# Edits to an antibody Fv against a putative DNA-binding protein

The surface covered by this antibody Fv centres on a short loop and its flanking helices in a putative DNA-binding protein from Alphaproteobacteria. The patch is rich in arginine and lysine, and the loop exposes backbone groups for hydrogen bonding. All structures and outcomes here are computed, so each change in binding is a prediction rather than a measurement.

Target sequence: MPRRQPDALDRLIGRNIRQQRLKRGLSQTELADAIGIRFQQLQKYEKAKNRITASRLYLIARRLDVPFEVMFEG

Starting design: VH: EVQLVQSGAEVKKPGESLKISCKGSGYTFTSFLMHWVRQAPGQRLEWMGSIETNDGEAAYNQKFKDRFVFSLDTSVSTAYLQISSLKAEDTAVYYCARNRDQSYDYWGQGTTVTVSS VL: DIQMTQSPSSVSASVGDRVTITCSASQGINNYLNWYQQKPGKAPKLLIYHDNKLQSGVPSRFSGSGSGTDFTLTISSLQPEDFATYYCQYVYQGRYTFGGGTKLEIK

A model of the two together, with the target as the first chain:
């Protein structure tokens, strides 16, 4: 059974990750290093090529110092 | 040693286009955002926007969304600023700057652009 | 929009003097302020980042203070090489705003 593909909510989350990262002046490499993942994986989250786990989204929000719910706004 | 080396001065007429290069060396080019900053004669520094060096997607100051395009060639560690339909008001020095966590720790030497009839 | 006021626009001083330059922002939550030095015909050089942190290779006579909306650059004892224009840069919500500059001249 194939995995469910990213959907509109995954695209919203990805755009919010990128927007909040850029508000903090961080490159994909800088944020990825800070949370212990490879930049290619972060890039895939931002582009909604992969679905992100709740635990990774939490780490991103914490590093960017934003409330978790910000990642779902828009 | 980290260096950002920009292309040389340009003298242009209104309506022409130009492309400024900024070559980074001494560091991993894709590890940091590249920003572009303008300084018109006798004026303050003005932020133009940034580009993500991993994927080439740019974010622009709204003032510069129209005729200004940021791009990259990561194979040669180079960022580009393209200005089309040049106007006299585009006369300025254009800088690239490496952004490290919300500060510019290294700058290019600047590219002087003169646009005159 | 953030309004930035950098003061004074120019100052004349002698070698050995203490000089202070101020920047004020209209809003200041989750922000940083940086200070740059620019000599004629040259690119700016980072002096102070994130309000008060001294950049590597910058002499300790330079210091930054303040937070939120009001920031000060201090040069404790001017040297001949310090005569330049100084810019603050306010970083807020992904926007980078430079102050108007302070030209520091020999008296």
């Amino acid at each position: 059974m194939p995995r469910r593909q990213p959907d509109a909510l995954d695209r919203l989350i990805g755009r919010n990750i990128r927007q909040q990262r850029l508000k903090r002046g961080l490159s994909q490499t800088e944020l990825a290093d800070a949370i212990g993942i490879r930049f290619q994986q972060l890039q895939k989250y931002e582009k909604a090529k992969n679905r992100i786990t709740a635990s990774r989204l939490y780490l991103i929000a914490r590093r960017l110092d934003v409330p978790f719910e910000v990642m779902f706004e828009g | 040693e980290v260096q950002l080396v920009q292309s040389g001065a340009e003298v242009k007429k209104p309506g022409e286009s130009l492309k400024i290069s900024c070559k980074g060396s001494g560091y991993t080019f894709t590890s940091f955002l590249m920003h572009w900053v303008r300084q018109a004669p006798g004026q303050r520094l003005e932020w133009m926007g940034s580009i993500e060096t991993n994927d080439g997607e740019a974010a622009y100051n709204q003032k510069f969304k129209d005729r200004f395009v940021f791009s990259l060639d990561t194979s040669v560690s180079t960022a580009y600023l393209q200005i089309s339909s040049l106007k006299a008001e585009d006369t300025a020095v254009y800088y690239c700057a490496r952004n490290r966590d919300q500060s510019y720790d290294y700058w290019g030497q600047g590219t002087t652009v003169t646009v005159s009839s | 929009d953030i309004q930035m006021t950098q003061s004074p626009s120019s100052v004349s001083a002698s070698v050995g003097d203490r000089v202070t330059i101020t920047c004020s922002a209209s809003q200041g939550i989750n922000n940083y302020l940086n200070w740059y030095q620019q000599k004629p015909g040259k690119a700016p050089k980072l002096l102070i980042y994130h309000d008060n942190k001294l950049q590597s290779g910058v002499p300790s006579r330079f210091s930054g203070s303040g937070s939120g909306t009001d920031f000060t650059l201090t040069i404790s004892s001017l040297q001949p090489e310090d005569f330049a224009t100084y810019y603050c840069q306010y970083v807020y919500q992904g926007r980078y705003t430079f102050g108007g500059g302070t030209k520091l001249e020999i008296k």

Binder residues are marked HC (heavy chain) or LC (light chain), and unmarked residues belong to the target. Numbering is sequential along each chain and follows no antibody scheme. Each step edits the parent, meaning the best design so far.

At the start, CDR-H2 faces the basic residues R18, R21 and K47 with the acidic trio HC E52, HC D55 and HC E57. CDR-H1 lies against L22 and the stretch from G25 to E30, CDR-H3 meets R24 and G25, and CDR-L3 reaches K23.

Step 1. HC E57I/N99I scores below the parent and is dropped. In CDR-H2, HC E57 rests against R18 and forms salt bridges with R18 and K47. Isoleucine keeps only the packing, and neighbouring HC D55 also loses its bridge to K47. In CDR-H3, HC N99 hydrogen bonds to the backbone of G25, which isoleucine merely grazes. Both edits put hydrocarbon where a polar group had a partner, so either could account for the decline.

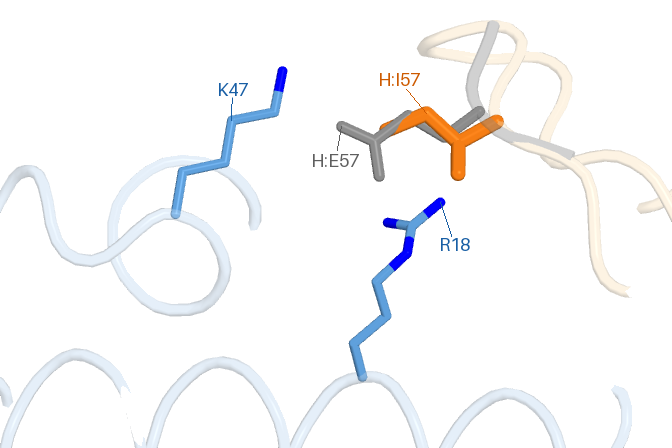
HC E57I beside target R18 and K47, with the old side chain in gray, the new one in orange and target residues in blue. Only one of the repeated predictions is pictured each time, with dashes for its possible hydrogen bonds; the text goes by what most predictions agree on, which may be fewer bonds.

Step 2. HC E52L/E57Q comes out far behind in the prediction. In the parent, HC E52 forms a salt bridge with R21, lies against Q28 and hydrogen bonds to its backbone, while HC E57 pairs with R18 and K47. The variant cannot be placed reliably on the target, so its contacts are unknown. Removing two negative charges opposite a basic patch is a likely cause, although this step does not separate their contributions.

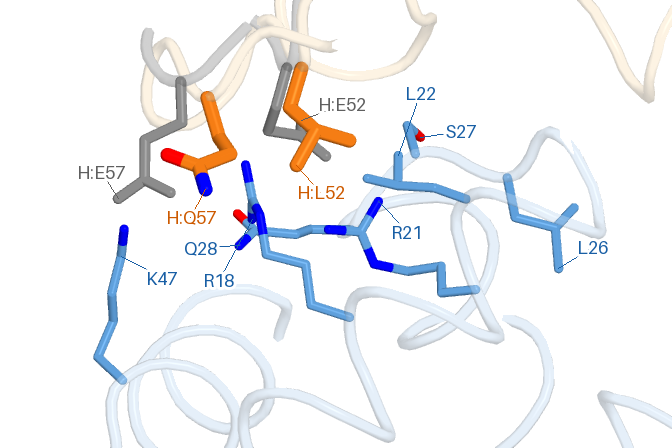
HC E52L/E57Q laid onto the parent's pose, with target residues including R18, R21, Q28 and K47.

Step 3. HC E52K is expected to hurt binding severely. No dependable binding geometry emerges for this variant. Lysine would put a positive charge beside R21, where glutamate supplies a negative one, and it cannot accept a hydrogen bond from the Q28 backbone. Because the edit is made alone, it shows that the prediction is sensitive to this CDR-H2 position.

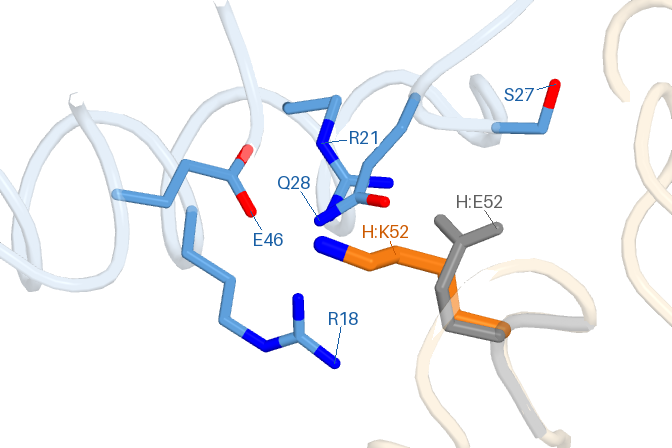
HC E52K superimposed on the parent's pose, near target R18, R21 and Q28.

Step 4. LC Q93V/G94T, in CDR-L3, scores far below the parent. LC Q93 only brushes K23, whereas LC G94 makes a backbone-to-backbone hydrogen bond with it. With the edits, the placement of the Fv becomes uncertain. Glycine allows backbone angles that are difficult for other residues, so adjacent β-branched side chains may distort the turn that presents this bond. Neither edit can be singled out from this result.

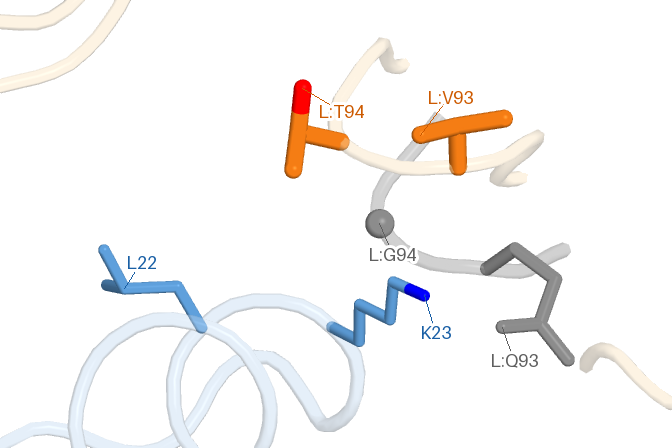
LC Q93V/G94T with target L22 and K23.

Step 5. With HC S31F/D55G, the design falls far behind in the prediction. HC S31 in CDR-H1 bonds to S27 through its backbone, and HC D55 bridges to R18 and K47 while hydrogen bonding to Q28. The variant yields no trustworthy complex. Glycine removes the carboxylate, and phenylalanine may be too bulky for the space near S27, so either edit or both could be responsible.

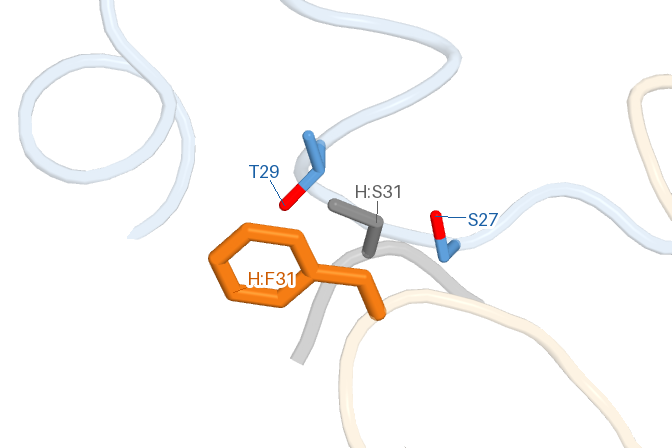
HC S31F with target S27 and T29.

Step 6. HC F32Q/N99Y is expected to hurt greatly, and the starting design remains the parent. HC F32 lies against E30, and the small amide of HC N99 reaches the G25 backbone. How the edited Fv would sit is unresolved. Tyrosine may not fit so close to the target loop, and glutamine gives up an aromatic packing surface, but both explanations are inferred from the parent's structure.

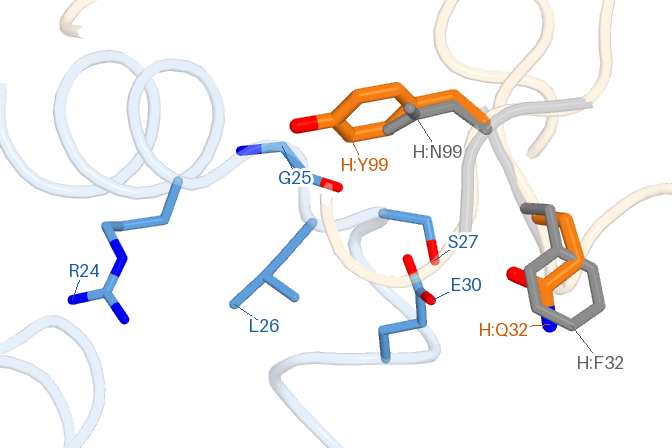
HC F32Q/N99Y laid onto the parent's pose, with target R24, G25, L26, S27 and E30.

Step 7. HC Q102R comes out ahead in the prediction and becomes the parent. Glutamine at this CDR-H3 position simply rests against R24. Arginine keeps that contact and adds a hydrogen bond to the R24 backbone, while HC L33 loses its packing against G25. The edit also brings two positive side chains close together. The long, hydrogen-bond-donating side chain plausibly gains more from reaching the backbone than it loses to repulsion.

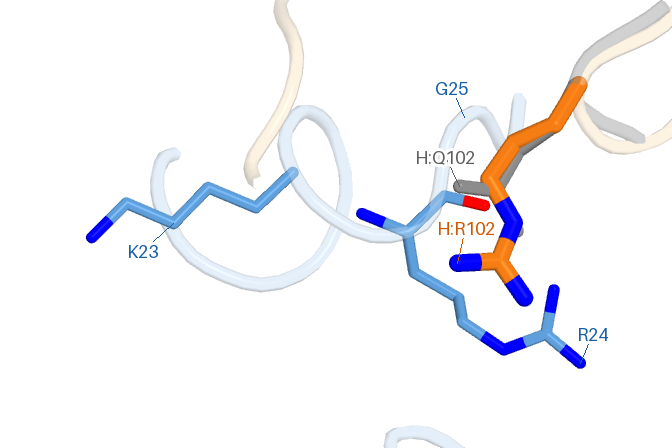
HC Q102R with target K23, R24 and G25.

Step 8. HC E57D scores about level with the parent and is not carried forward. The shorter aspartate retains the salt bridge with R18 but gives up the packing there and the bridge to K47. Nearby, HC D55 loses its own bridge to R18, along with its close approach to the like-charged E46. These changes may offset one another, which suggests that the position tolerates an acid of either length.

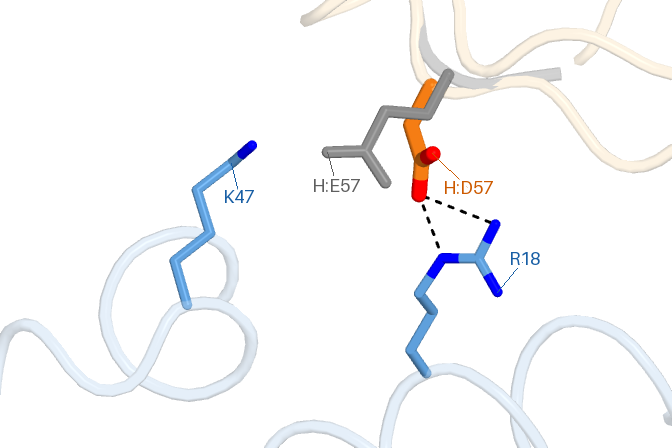
HC E57D with target R18 and K47.

Step 9. HC E52Q leaves the design far behind the parent in the prediction. Glutamine preserves the packing against Q28 and the bond to its backbone, and it hydrogen bonds to R21 and Q28, but the salt bridge is gone. Surrounding contacts shift too: HC T30 and HC N54 lose their hydrogen bonds to T29, and HC N54 replaces HC D55 as a partner of Q28. Since glutamine has nearly the shape of glutamate, the negative charge appears to be what matters, consistent with the leucine and lysine variants.

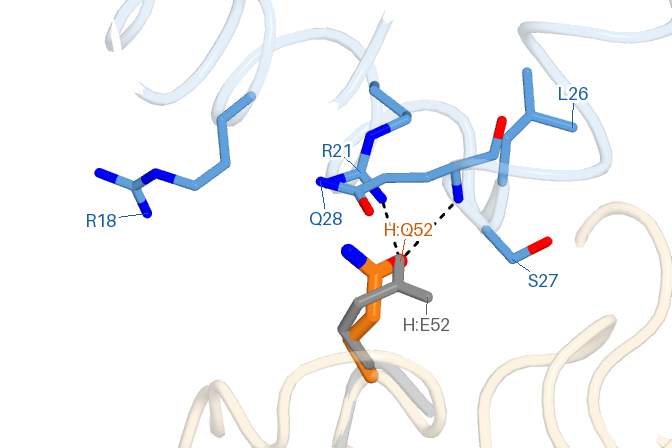
HC E52Q with target R18, R21, L26, S27 and Q28.

Step 10. HC N54G/S103N is expected to help, and both edits pass into the parent. HC N54 hydrogen bonds to T29 and lies against F39, whereas glycine exchanges these contacts for a hydrogen bond from its own backbone to Q43. Its small size and flexibility may let CDR-H2 settle more comfortably. HC position 103, in CDR-H3, has no persistent target contact as either serine or asparagine. The visible change is therefore at the glycine, but the gain belongs to the pair.

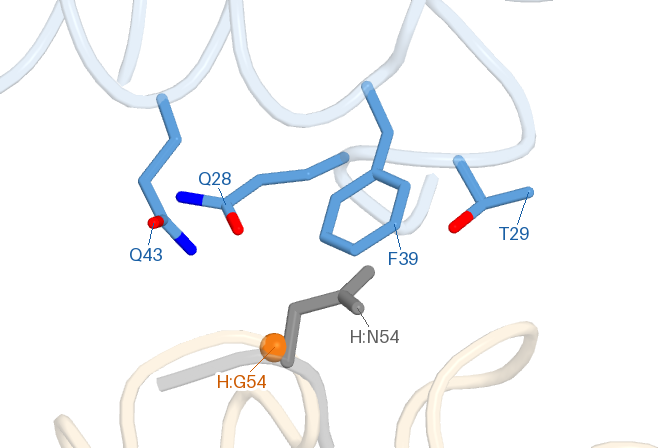
HC N54G with target Q28, T29, F39 and Q43.

Step 11. HC S31H scores below the parent. Serine here bonds to S27 through its backbone and now also rests against T29. Histidine does the same, and HC E57 even gains a backbone hydrogen bond to R18, so the contacts do not explain the decline. A preference for a small residue would fit both this result and the phenylalanine variant of step 5.

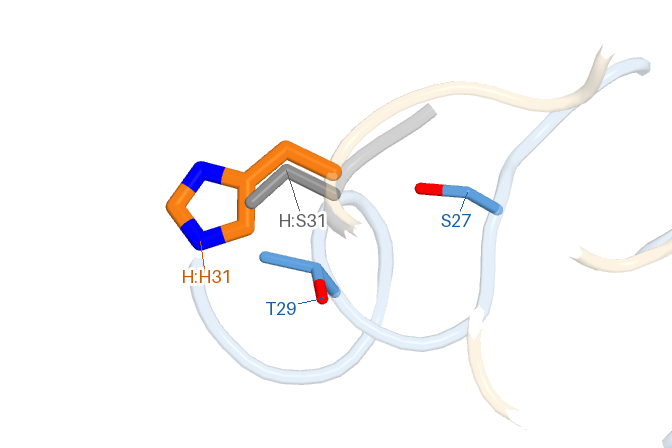
HC S31H with target S27 and T29.

Step 12. HC G54E/R102Q comes out far behind in the prediction. In the parent, HC G54 bonds to Q43 and HC R102 to the R24 backbone, but the variant has no reliable bound arrangement to compare. Returning to glutamine undoes step 7, while glutamate restricts a flexible position and adds charge to an already acidic loop. The starting design sits on the target with HC Q102, so the reversion alone seems unlikely to explain so large a drop.

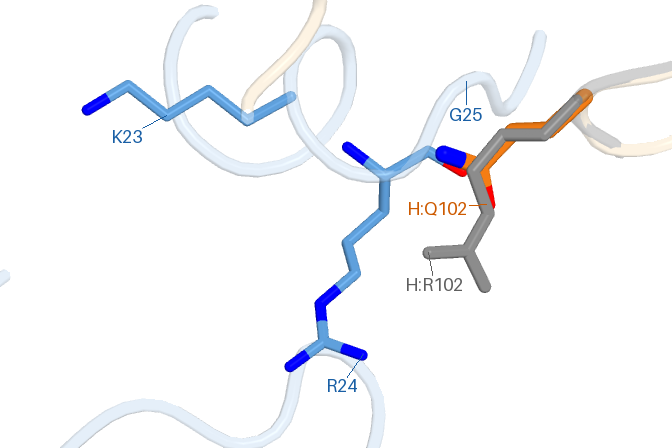
HC R102Q overlaid on the parent's pose, with target K23, R24 and G25.

Step 13. LC N31G/Y32R scores above the parent and replaces it. Neither CDR-L1 position makes lasting contact with the target before or after the edits, so direct contacts offer no explanation. An indirect effect on loop shape or on the neighbouring CDRs is possible, and the share of each edit is unknown.

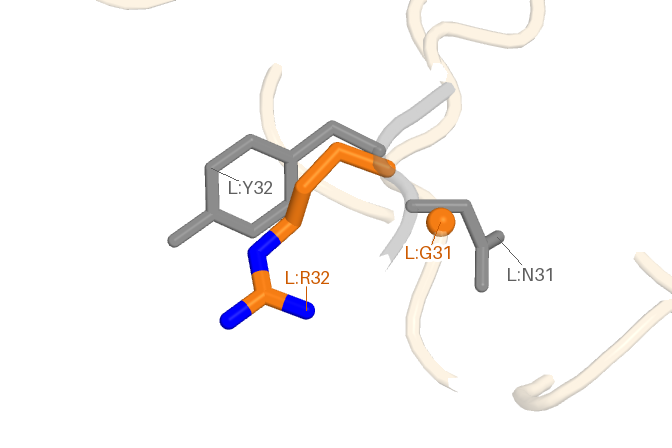
LC N31G/Y32R, with no target residue close enough to be drawn.

Step 14. HC F32Y/D55N is expected to hurt and is set aside. Tyrosine lies against E30 just as phenylalanine does. Asparagine, however, only skims Q28, losing the hydrogen bond there and the salt bridges that HC D55 makes with R18 and K47. HC E52 trades its hold on Q28 for a bridge to R18 and packing against L22, and HC D101 gains a bridge to R63. Neither these gains nor the relief of repulsion from E46 appears to compensate. The lost acid is the likelier cause, in line with step 5, although it is never removed alone.

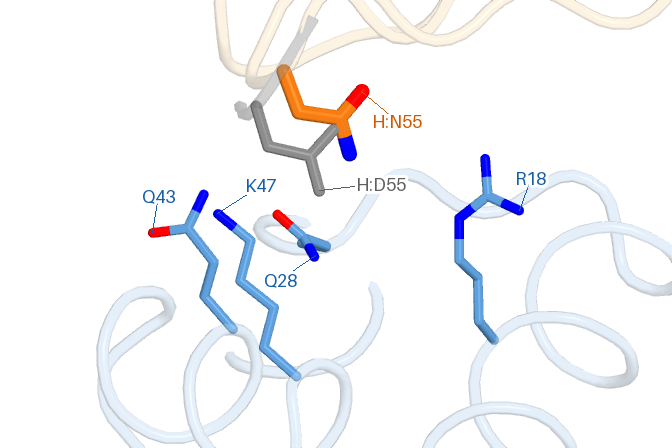
HC D55N with target R18, Q28, Q43 and K47.

Step 15. LC Q93L makes no clear difference to the prediction, and the parent is kept. Leucine, like glutamine, has only glancing contact with K23. This tolerance hints that LC G94T is the more damaging edit in step 4, though valine and leucine need not behave alike.

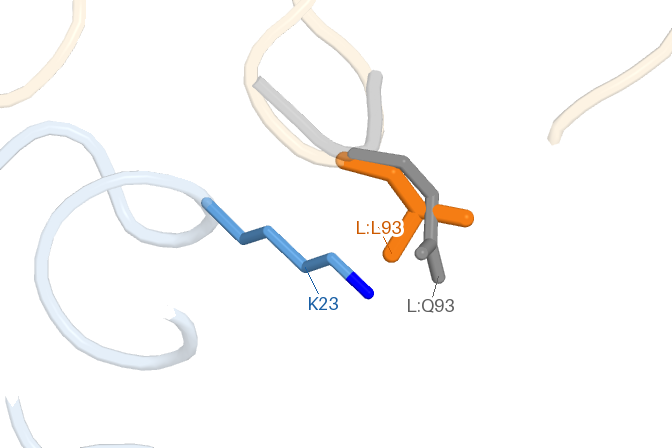
LC Q93L with target K23.

The best design overall is the parent established in step 13, which carries HC N54G/Q102R/S103N and LC N31G/Y32R. It scores far above the starting design, and its interface is predicted with confidence. In this model the unedited HC D101 also forms a salt bridge with R24, rests against L26 and bonds through its backbone to E30.

Final design: VH: EVQLVQSGAEVKKPGESLKISCKGSGYTFTSFLMHWVRQAPGQRLEWMGSIETGDGEAAYNQKFKDRFVFSLDTSVSTAYLQISSLKAEDTAVYYCARNRDRNYDYWGQGTTVTVSS VL: DIQMTQSPSSVSASVGDRVTITCSASQGINGRLNWYQQKPGKAPKLLIYHDNKLQSGVPSRFSGSGSGTDFTLTISSLQPEDFATYYCQYVYQGRYTFGGGTKLEIK

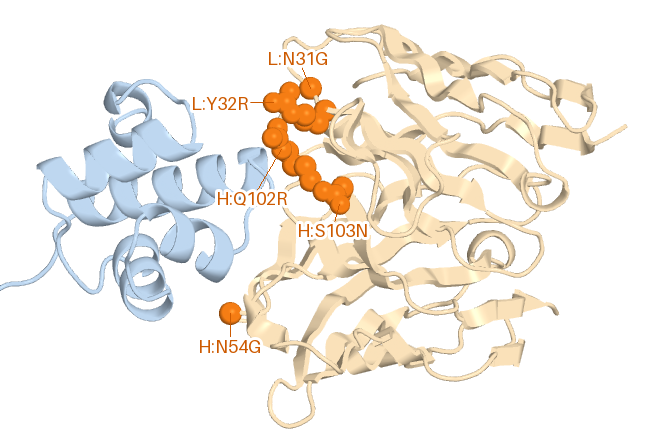
The whole final complex, with the target in pale blue, the binder in pale orange and side chains that differ from the start as orange spheres.

Against this target, the predictions favor an acidic CDR-H2 facing R18, R21 and K47. The clearest requirement is HC E52 opposite R21, where even the matching amide is very costly. HC D55 and an acid of either length at HC position 57 are also favored, although the evidence for needing their charges comes from paired edits.

The predictions also favor hydrogen bonds to the target backbone from K23 to G25, supplied by LC G94, HC R102 and HC N99, of which only the arginine is tested in isolation. In CDR-H1, a small residue is preferred at HC position 31, beside the packing provided by HC F32 and HC L33. HC N54G/S103N and LC N31G/Y32R are favored as pairs, the latter for no evident reason at the interface. The edits to avoid are those that neutralize or reverse the CDR-H2 acids and, less certainly, those that put larger side chains in place of HC S31, HC G54, HC N99 or LC G94.